# Designing a minibinder against ferredoxin

The target is ferredoxin: MEQNFNVTIRLNGKTQTFSCSSDQTIISGAESAGIELPSSCCAGLCTTCAARLSEGKIDQPDAMGIKPELQDEGYVLLCVAYPRSDLSIEAGQEDALYEAQFGQYQK

The starting binder is: GRSFSFSRLRRFLDILRDAYDDMLEFYAEIIERAAEEGDPRRYRRVVREAEKEFEKNFERFVERELEKELEQ

Backbone model:
């Protein structure tokens, strides 16, 4: 069953809210609402669209560019993520994801 | 003044090699899973994108490690 959810996104100190269908990606929902978010290849490997989920649930089976344990910590690739509830999201998290994923290899 | 030692250089290079190996393992696993799916077009796309992401992230890692070394 298709459902619509309210997505609240913070980017660069600005907070915006839009409706997103459970059948479309969060990036697609944002574009339909005229909201620009960081994105690039949208294939699930590029982390340009990385975000951090603070509230709600998503489904992102194609998010290959995020290690599973970091997905459990709320990291999301908005270009391949589908909403499963109302969401609260901090966008623009590519640098934070990089640090969490690769910055820890310093021995 | 600042001192240089061969052991500092060796440690720096070991950090880079360990990161290279870990990143390679991460992307290689993604490529292996794509190969198991049996879709040649998707496989070629995954390989191309994984190589691009590996290169980007490792170059970023090297740049940041060099900045840390120069700040000591």
């Amino acid at each position: 069953m298709e459902q619509n959810f309210n997505v609240t996104i913070r980017l660069n100190g600005k907070t915006q809210t839009f409706s997103c269908s459970s059948d479309q990606t969060i990036i697609s929902g944002a574009e339909s609402a005229g909201i620009e978010l960081p994105s690039s290849c949208c294939a699930g490997l590029c982390t340009t669209c990385a975000a951090r989920l603070s509230e709600g649930k998503i489904d992102q089976p194609d998010a290959m560019g995020i290690k599973p344990e970091l997905q459990d910590e709320g990291y999301v690739l908005l270009c391949v993520a589908y909403p499963r509830s109302d969401l609260s999201i901090e966008a623009g998290q590519e640098d934070a994801l990089y640090e969490a994923q690769f910055g820890q290899y310093q021995k | 003044g600042r001192s240089f030692s061969f052991s500092r250089l060796r440690r720096f290079l070991d950090i880079l090699r360990d990161a290279y190996d870990d990143m390679l393992e991460f992307y290689a696993e993604i490529i292996e899973r794509a190969a198991e799916e049996g879709d040649p077009r998707r496989y070629r796309r995954v390989v191309r994108e994984a190589e691009k992401e590996f290169e980007k992230n490792f170059e970023r890692f090297v740049e940041r490690e060099l900045e840390k070394e120069l700040e000591q």

All structures here are computer models, and their binding outcomes are predicted rather than measured.

1. The first mutant makes the binder substitutions D14E and K68R. D14, in helix 1, has no lasting contact with the target, while K68, in helix 2, rests against target Q106. With this pair, predicted binding improves, and the mutant becomes the incumbent, the design to which the next substitutions are applied. E14 stays out of contact, but R68 keeps the packing and adds a hydrogen bond to the backbone of target Q106. Arginine's extra hydrogen-bond donors may help, although the two substitutions are not tested separately.

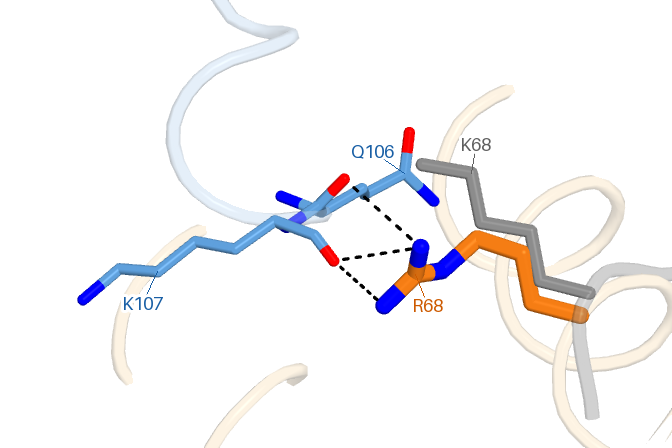
K68R beside target Q106 and K107, with the old side chain gray, the new one orange and target residues blue. Each close-up shows one of several predicted models, with close polar atoms joined by dashes; the description keeps to bonds found in a majority of the models.

2. Next come I30V and R60Y. Binder I30 lies against target L45 and M64, and binder R60 forms a salt bridge with target D95 while leaning on target Y98. Versus the incumbent, this mutant is predicted to bind about equally well, and it is not kept. The shorter valine retains only target M64, and the tyrosine only target Y98. Gains elsewhere, including a salt bridge from binder R42 to target D62, may offset the losses.

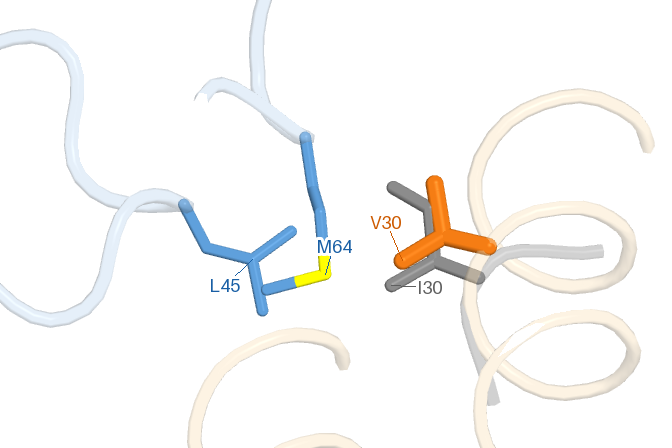
I30V with target L45 and M64.

3. A50Y and F61G both alter helix 2. Binder A50 touches target L45, while binder F61 packs against target Y105 and Q106 and makes backbone hydrogen bonds to target Y98 and Q106. The predicted effect on binding is strongly unfavorable. Y50 packs against target L45 and hydrogen-bonds to its backbone, but binder Y27 and I30 lose that leucine. G61 keeps only the bond to target Q106. Crowding at one site and a missing aromatic ring at the other are both plausible causes.

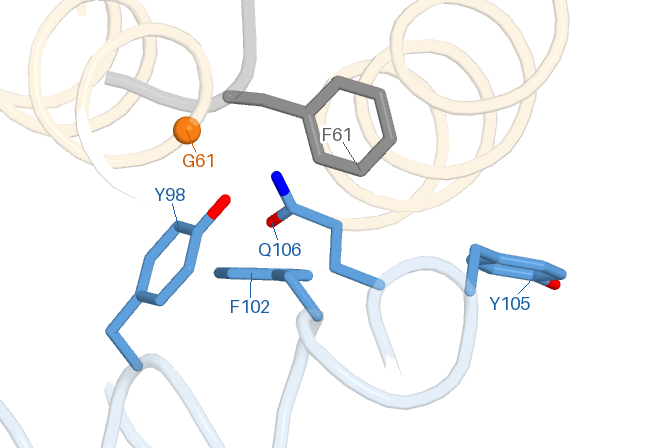
F61G with target Y98, F102, Y105 and Q106.

4. I15S and D22G shrink side chains in helix 1. Binder I15 grazes target Y105, whereas binder D22 packs against it, hydrogen-bonds to it and pairs with target K67. As I read the prediction, this is a gain for binding, and the mutant becomes the incumbent. G22 gives up nearly all of the aspartate's contacts, but S15 hydrogen-bonds to the backbone of target Y105. Binder D18 also gains a salt bridge with target K107, and binder F26 settles against target F102. The new arrangement apparently outweighs the losses, which include binder R68's bond to target Q106.

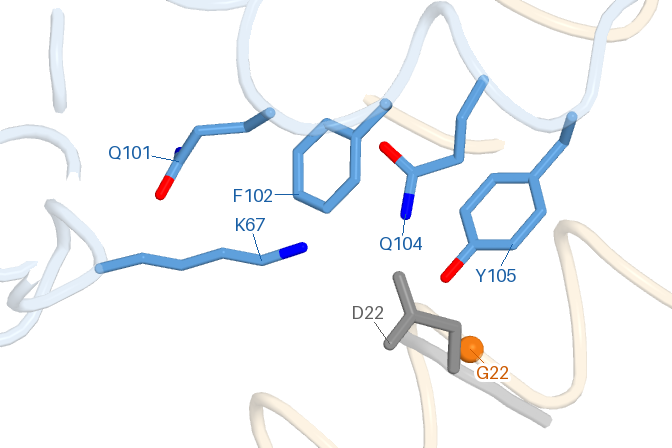
D22G with target K67, Q101, F102, Q104 and Y105.

5. F6P and E51M replace binder residues that have no regular partner on the target. The computed verdict: binding deteriorates versus the incumbent. Neither new residue finds a partner, so contacts do not explain the result. Proline lacks the backbone NH used in helical hydrogen bonding and might unsettle helix 1.

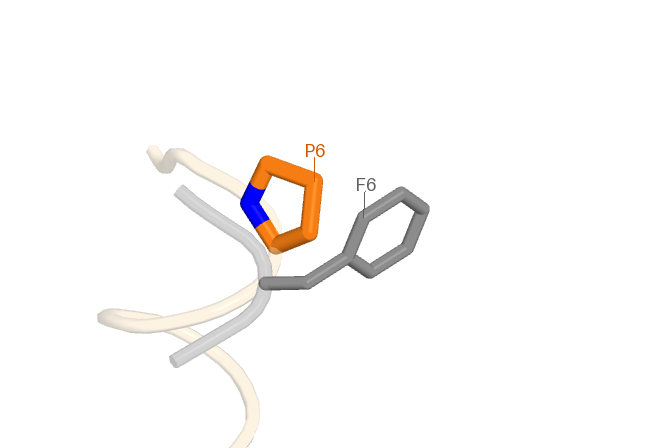
F6P, with no target residue near enough to draw.

6. E65Q, L66G and E69L cluster near the end of helix 2. Of the original residues, only E65 makes a steady contact, against target Q106. With these substitutions, predicted binding holds steady, and the incumbent stays. Q65 trades that packing for a hydrogen bond to the backbone of target K107, while G66 and L69 remain off the interface. One peripheral contact seems to stand in for another.

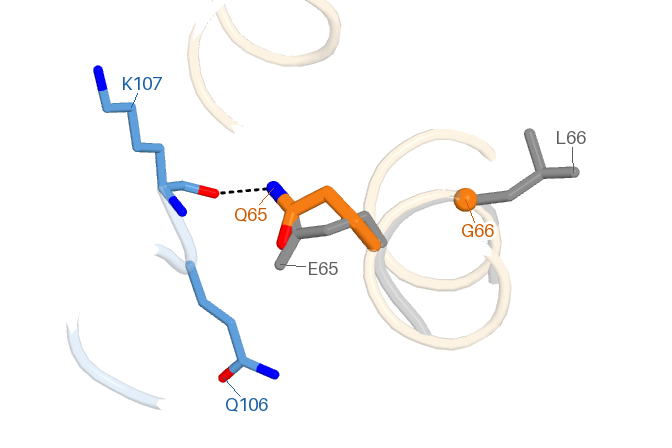
E65Q and L66G with target Q106 and K107.

7. This mutant combines A50G with E53R. In the incumbent, A50 only brushes target L45, and E53 lies across target L45 and C46. The mutant is predicted to be the weaker binder. G50 and R53 keep much the same contacts, but binder E49 leaves target L45 and binder R64 loses its salt bridge with target D95. The charge reversal, or glycine's poor helix-forming tendency, may shift how helix 2 sits.

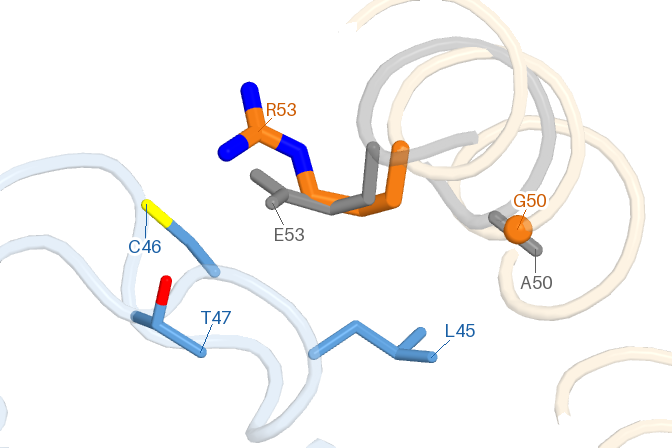
E53R and A50G with target L45, C46 and T47.

8. A19V arrives with E32A and E55R. Binder A19 sits against target Y105, and neither glutamate contacts the target consistently. The modelled effect on binding is unfavorable. V19 still meets target Y105 and the other positions stay clear, so the contacts offer no explanation. Valine's branched side chain may suit the helix less well than alanine, or the more positive net charge may matter.

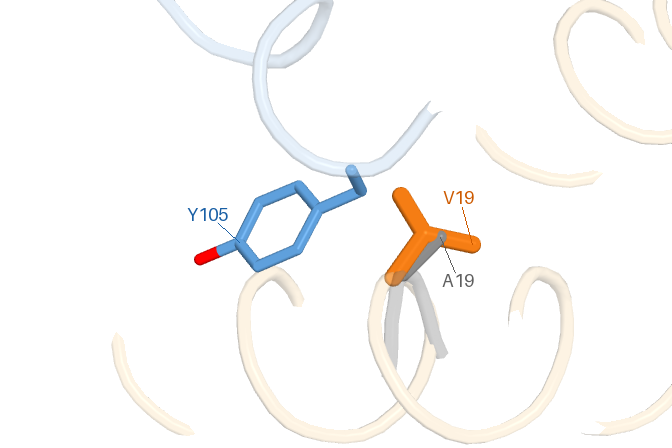
A19V with target Y105.

9. Y27P and E49L change binder residues that reach target L45 from opposite helices. The way I see it, the prediction is a loss for binding. L49 maintains the contact, but P27 does not. Farther along helix 1, binder S15 and D18 lose their links to target Y105 and K107. A mid-helix proline could distort the backbone as well as removing a ring, which would fit such distant effects.

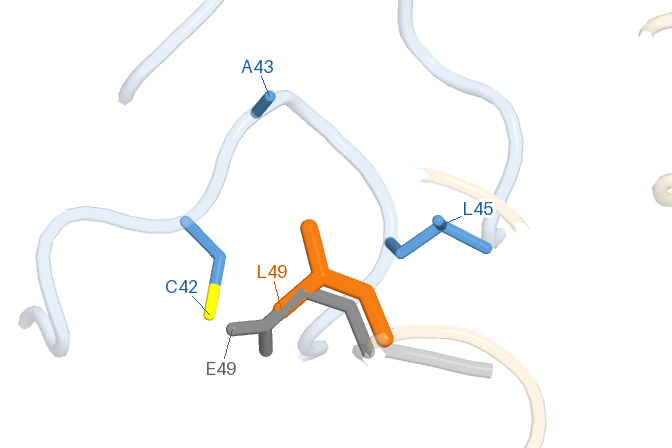
E49L with target C42, A43 and L45.

10. R42V, A50K and R68A affect binder residues that lightly touch target M64, L45 and Q106, respectively. The prediction: binding deteriorates sharply versus the incumbent. The mutant cannot be placed reliably on the target, so its contacts are unknown. A long, charged lysine beside the hydrophobic target L45 is one suspect, but that is conjecture.

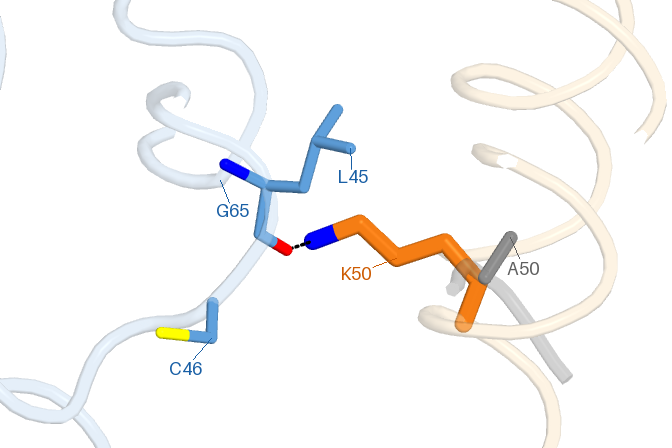
A50K with target L45, C46 and G65.

11. R42T and E65D shorten side chains toward either end of helix 2. Binder R42 skims target M64, and binder E65 rests on target Q106. With this pair, predicted binding weakens. T42 has no lasting contact, and D65 only just reaches target Q106. Reduced reach at the edges of the interface may be responsible, though the contact changes are small.

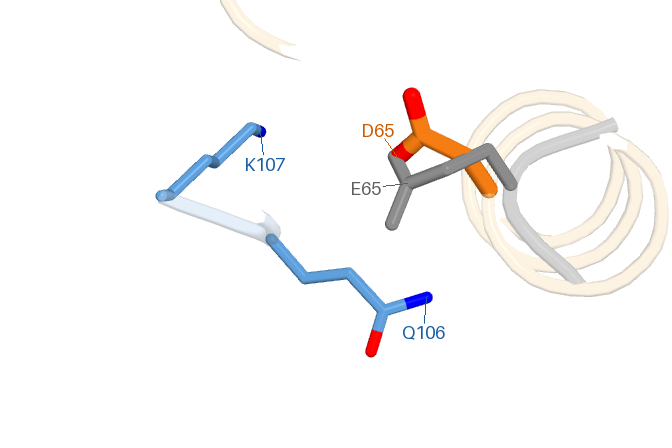
E65D with target Q106 and K107.

12. A19I and E49I put an isoleucine in each helix, where A19 meets target Y105 and E49 meets target L45. Versus the incumbent, this mutant is expected to be a much weaker binder. Both isoleucines keep those partners, and I49 adds target C41, but binder Y27 and E53 come away from target L45. The branched side chains may disturb their neighbors' fit, so a more hydrophobic surface need not pack better.

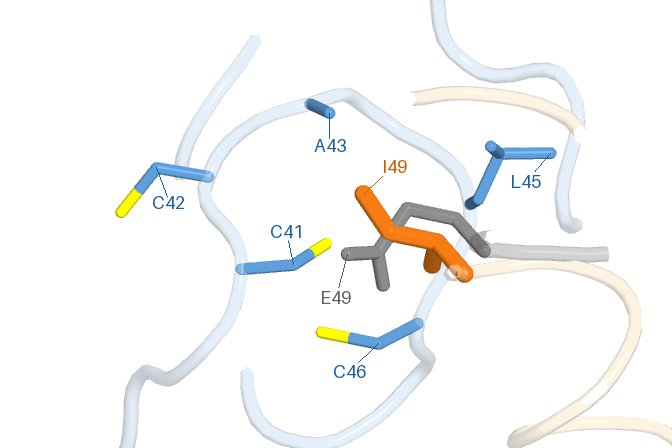
E49I with target C41, C42, A43, L45 and C46.

13. The next pair is F26D and E53T. Binder F26 nestles among target G65, K67 and F102, while binder E53 covers target L45 and C46. The computed effect on binding is severely unfavorable. D26 forms a salt bridge with target K67 but loses the ring's packing, T53 scarcely reaches its partners, and binder Y27 leaves target L45. An ion pair probably cannot repay so much lost surface contact.

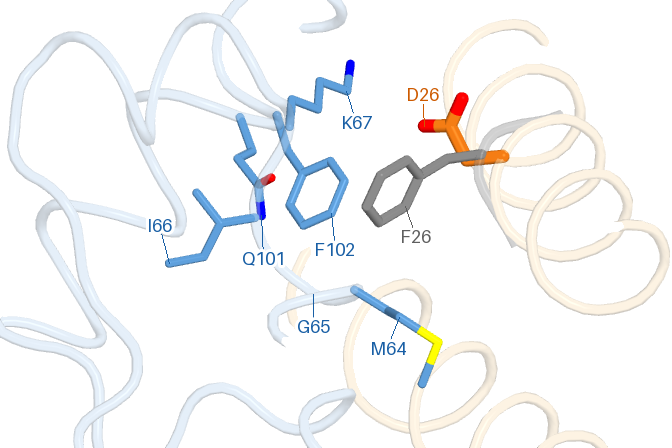
F26D with target M64, G65, I66, K67, Q101 and F102.

14. R42W, A50Y and F61S redistribute bulk along helix 2. Binder R42 and A50 graze target M64 and L45, respectively, and the ring of binder F61 lies against target Y105 and Q106. I read the prediction as a large loss for binding. W42 and Y50 both pack against target L45, and S61 hydrogen-bonds to target Y98 and Q106. However, the ring's packing is gone, and binder S15, D18 and A19 lose their hold on target Y105 and K107. As in mutant 3, polar contacts seem poor compensation, but enlarging position 50 and shrinking position 61 are again inseparable.

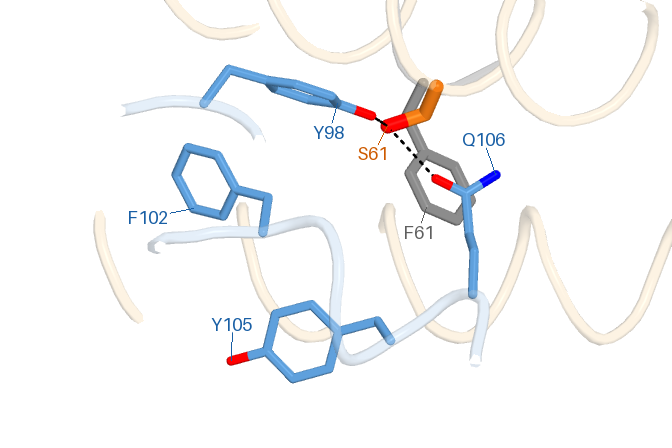
F61S with target Y98, F102, Y105 and Q106.

15. This mutant carries A19L, E53K and R64H. Binder A19 touches target Y105, and binder E53 touches target L45 and C46. Binder R64 forms salt bridges with target D95 and E99 and leans on target Y98. The modelled result: binding deteriorates greatly versus the incumbent. L19 adds target F102, K53 turns to a hydrogen bond with target T47 and a salt bridge with target E94, and H64 moves to target Q106. Meanwhile, binder S15, D18 and F61 lose polar links, suggesting that the new contacts come at the expense of the overall fit.

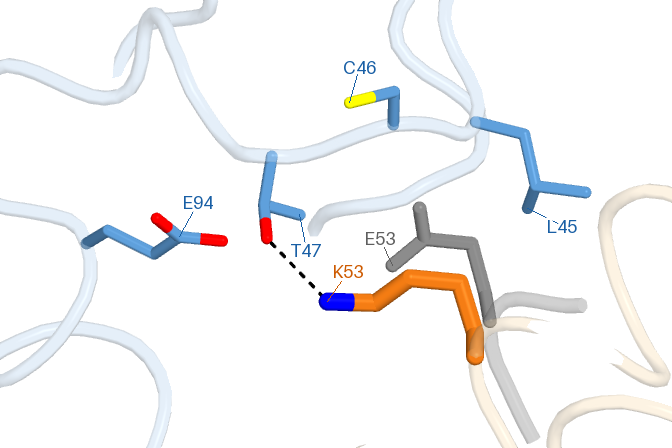
E53K with target L45, C46, T47 and E94.

16. F26Y comes with V46W and E65L. Binder F26 packs among target G65, K67 and F102, binder V46 brushes target L45 and M64, and binder E65 meets target Q106. With these substitutions, predicted binding weakens markedly. Y26 hydrogen-bonds to target Q101 and the backbone of target M64, G65 and I66. W46 packs more fully against its partners, while L65 hardly touches its own. Binder S15 and D18 again lose their links, so added bulk near the target's loops may lever the other end of helix 1 out of position.

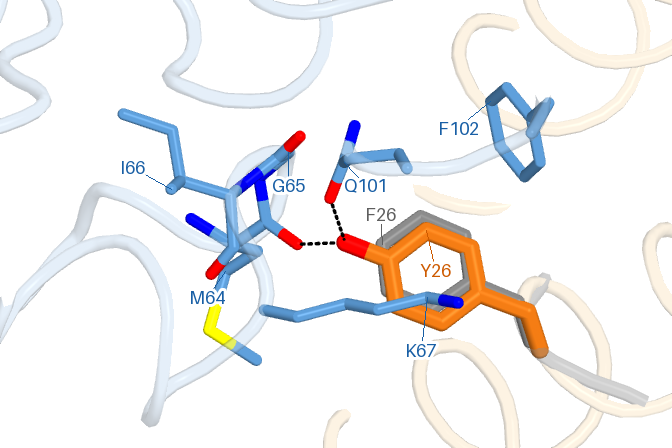
F26Y with target M64, G65, I66, K67, Q101 and F102.

17. Here the substitutions are L24T, A34V and R64E. Binder L24 and A34 have no steady partners, while binder R64 pairs with target D95 and E99 and rests on target Y98. Versus the incumbent, this mutant is predicted to be the stronger binder, and it takes over. T24 stays out of contact, V34 just reaches target M64, and E64 loses the arginine's contacts and sits near the like charge of target E99. These contacts do not explain the gain, and no single substitution can take the credit.

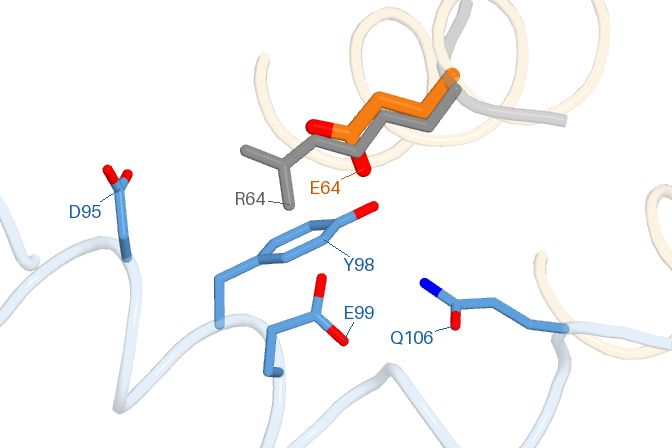
R64E with target D95, Y98, E99 and Q106.

Mutant 17 is the best design overall and is predicted to bind far better than the starting binder. It carries D14E, I15S, D22G, L24T, A34V, R64E and K68R.

Its sequence is: GRSFSFSRLRRFLESLRDAYDGMTEFYAEIIERVAEEGDPRRYRRVVREAEKEFEKNFERFVEEELERELEQ

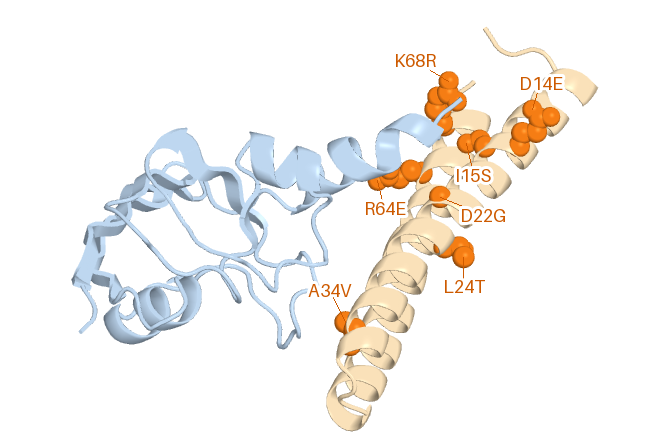
The final complex, with the target pale blue, the binder pale orange and side chains that differ from the start as orange spheres.

Against this target, the predictions favor close packing on two regions. Around target L45, C46 and M64, the binder uses hydrophobic Y27, I30 and V46 together with the long side chains of E49 and E53. Along target Y98, F102 and Y105, it uses small A19 alongside M23, N57 and F61. Binder F26 spans the two regions. Phenylalanine appears preferred at binder positions 26 and 61, alanine at 19 and 50, and glutamate at 49 and 53, although every replacement came with other substitutions.

Around this core, the predictions favor polar partners: binder S15 for the backbone of target Y105, and binder D18, R42, K56 and R60 for target K107, D62, E94 and D95, respectively. The salt bridges from binder positions 60 and 64 appear dispensable, and position 65 tolerates glutamine. The predictions disfavor designs with prolines in the helices, extra bulk at binder positions 19 or 50, or new polar contacts gained by sacrificing aromatic packing.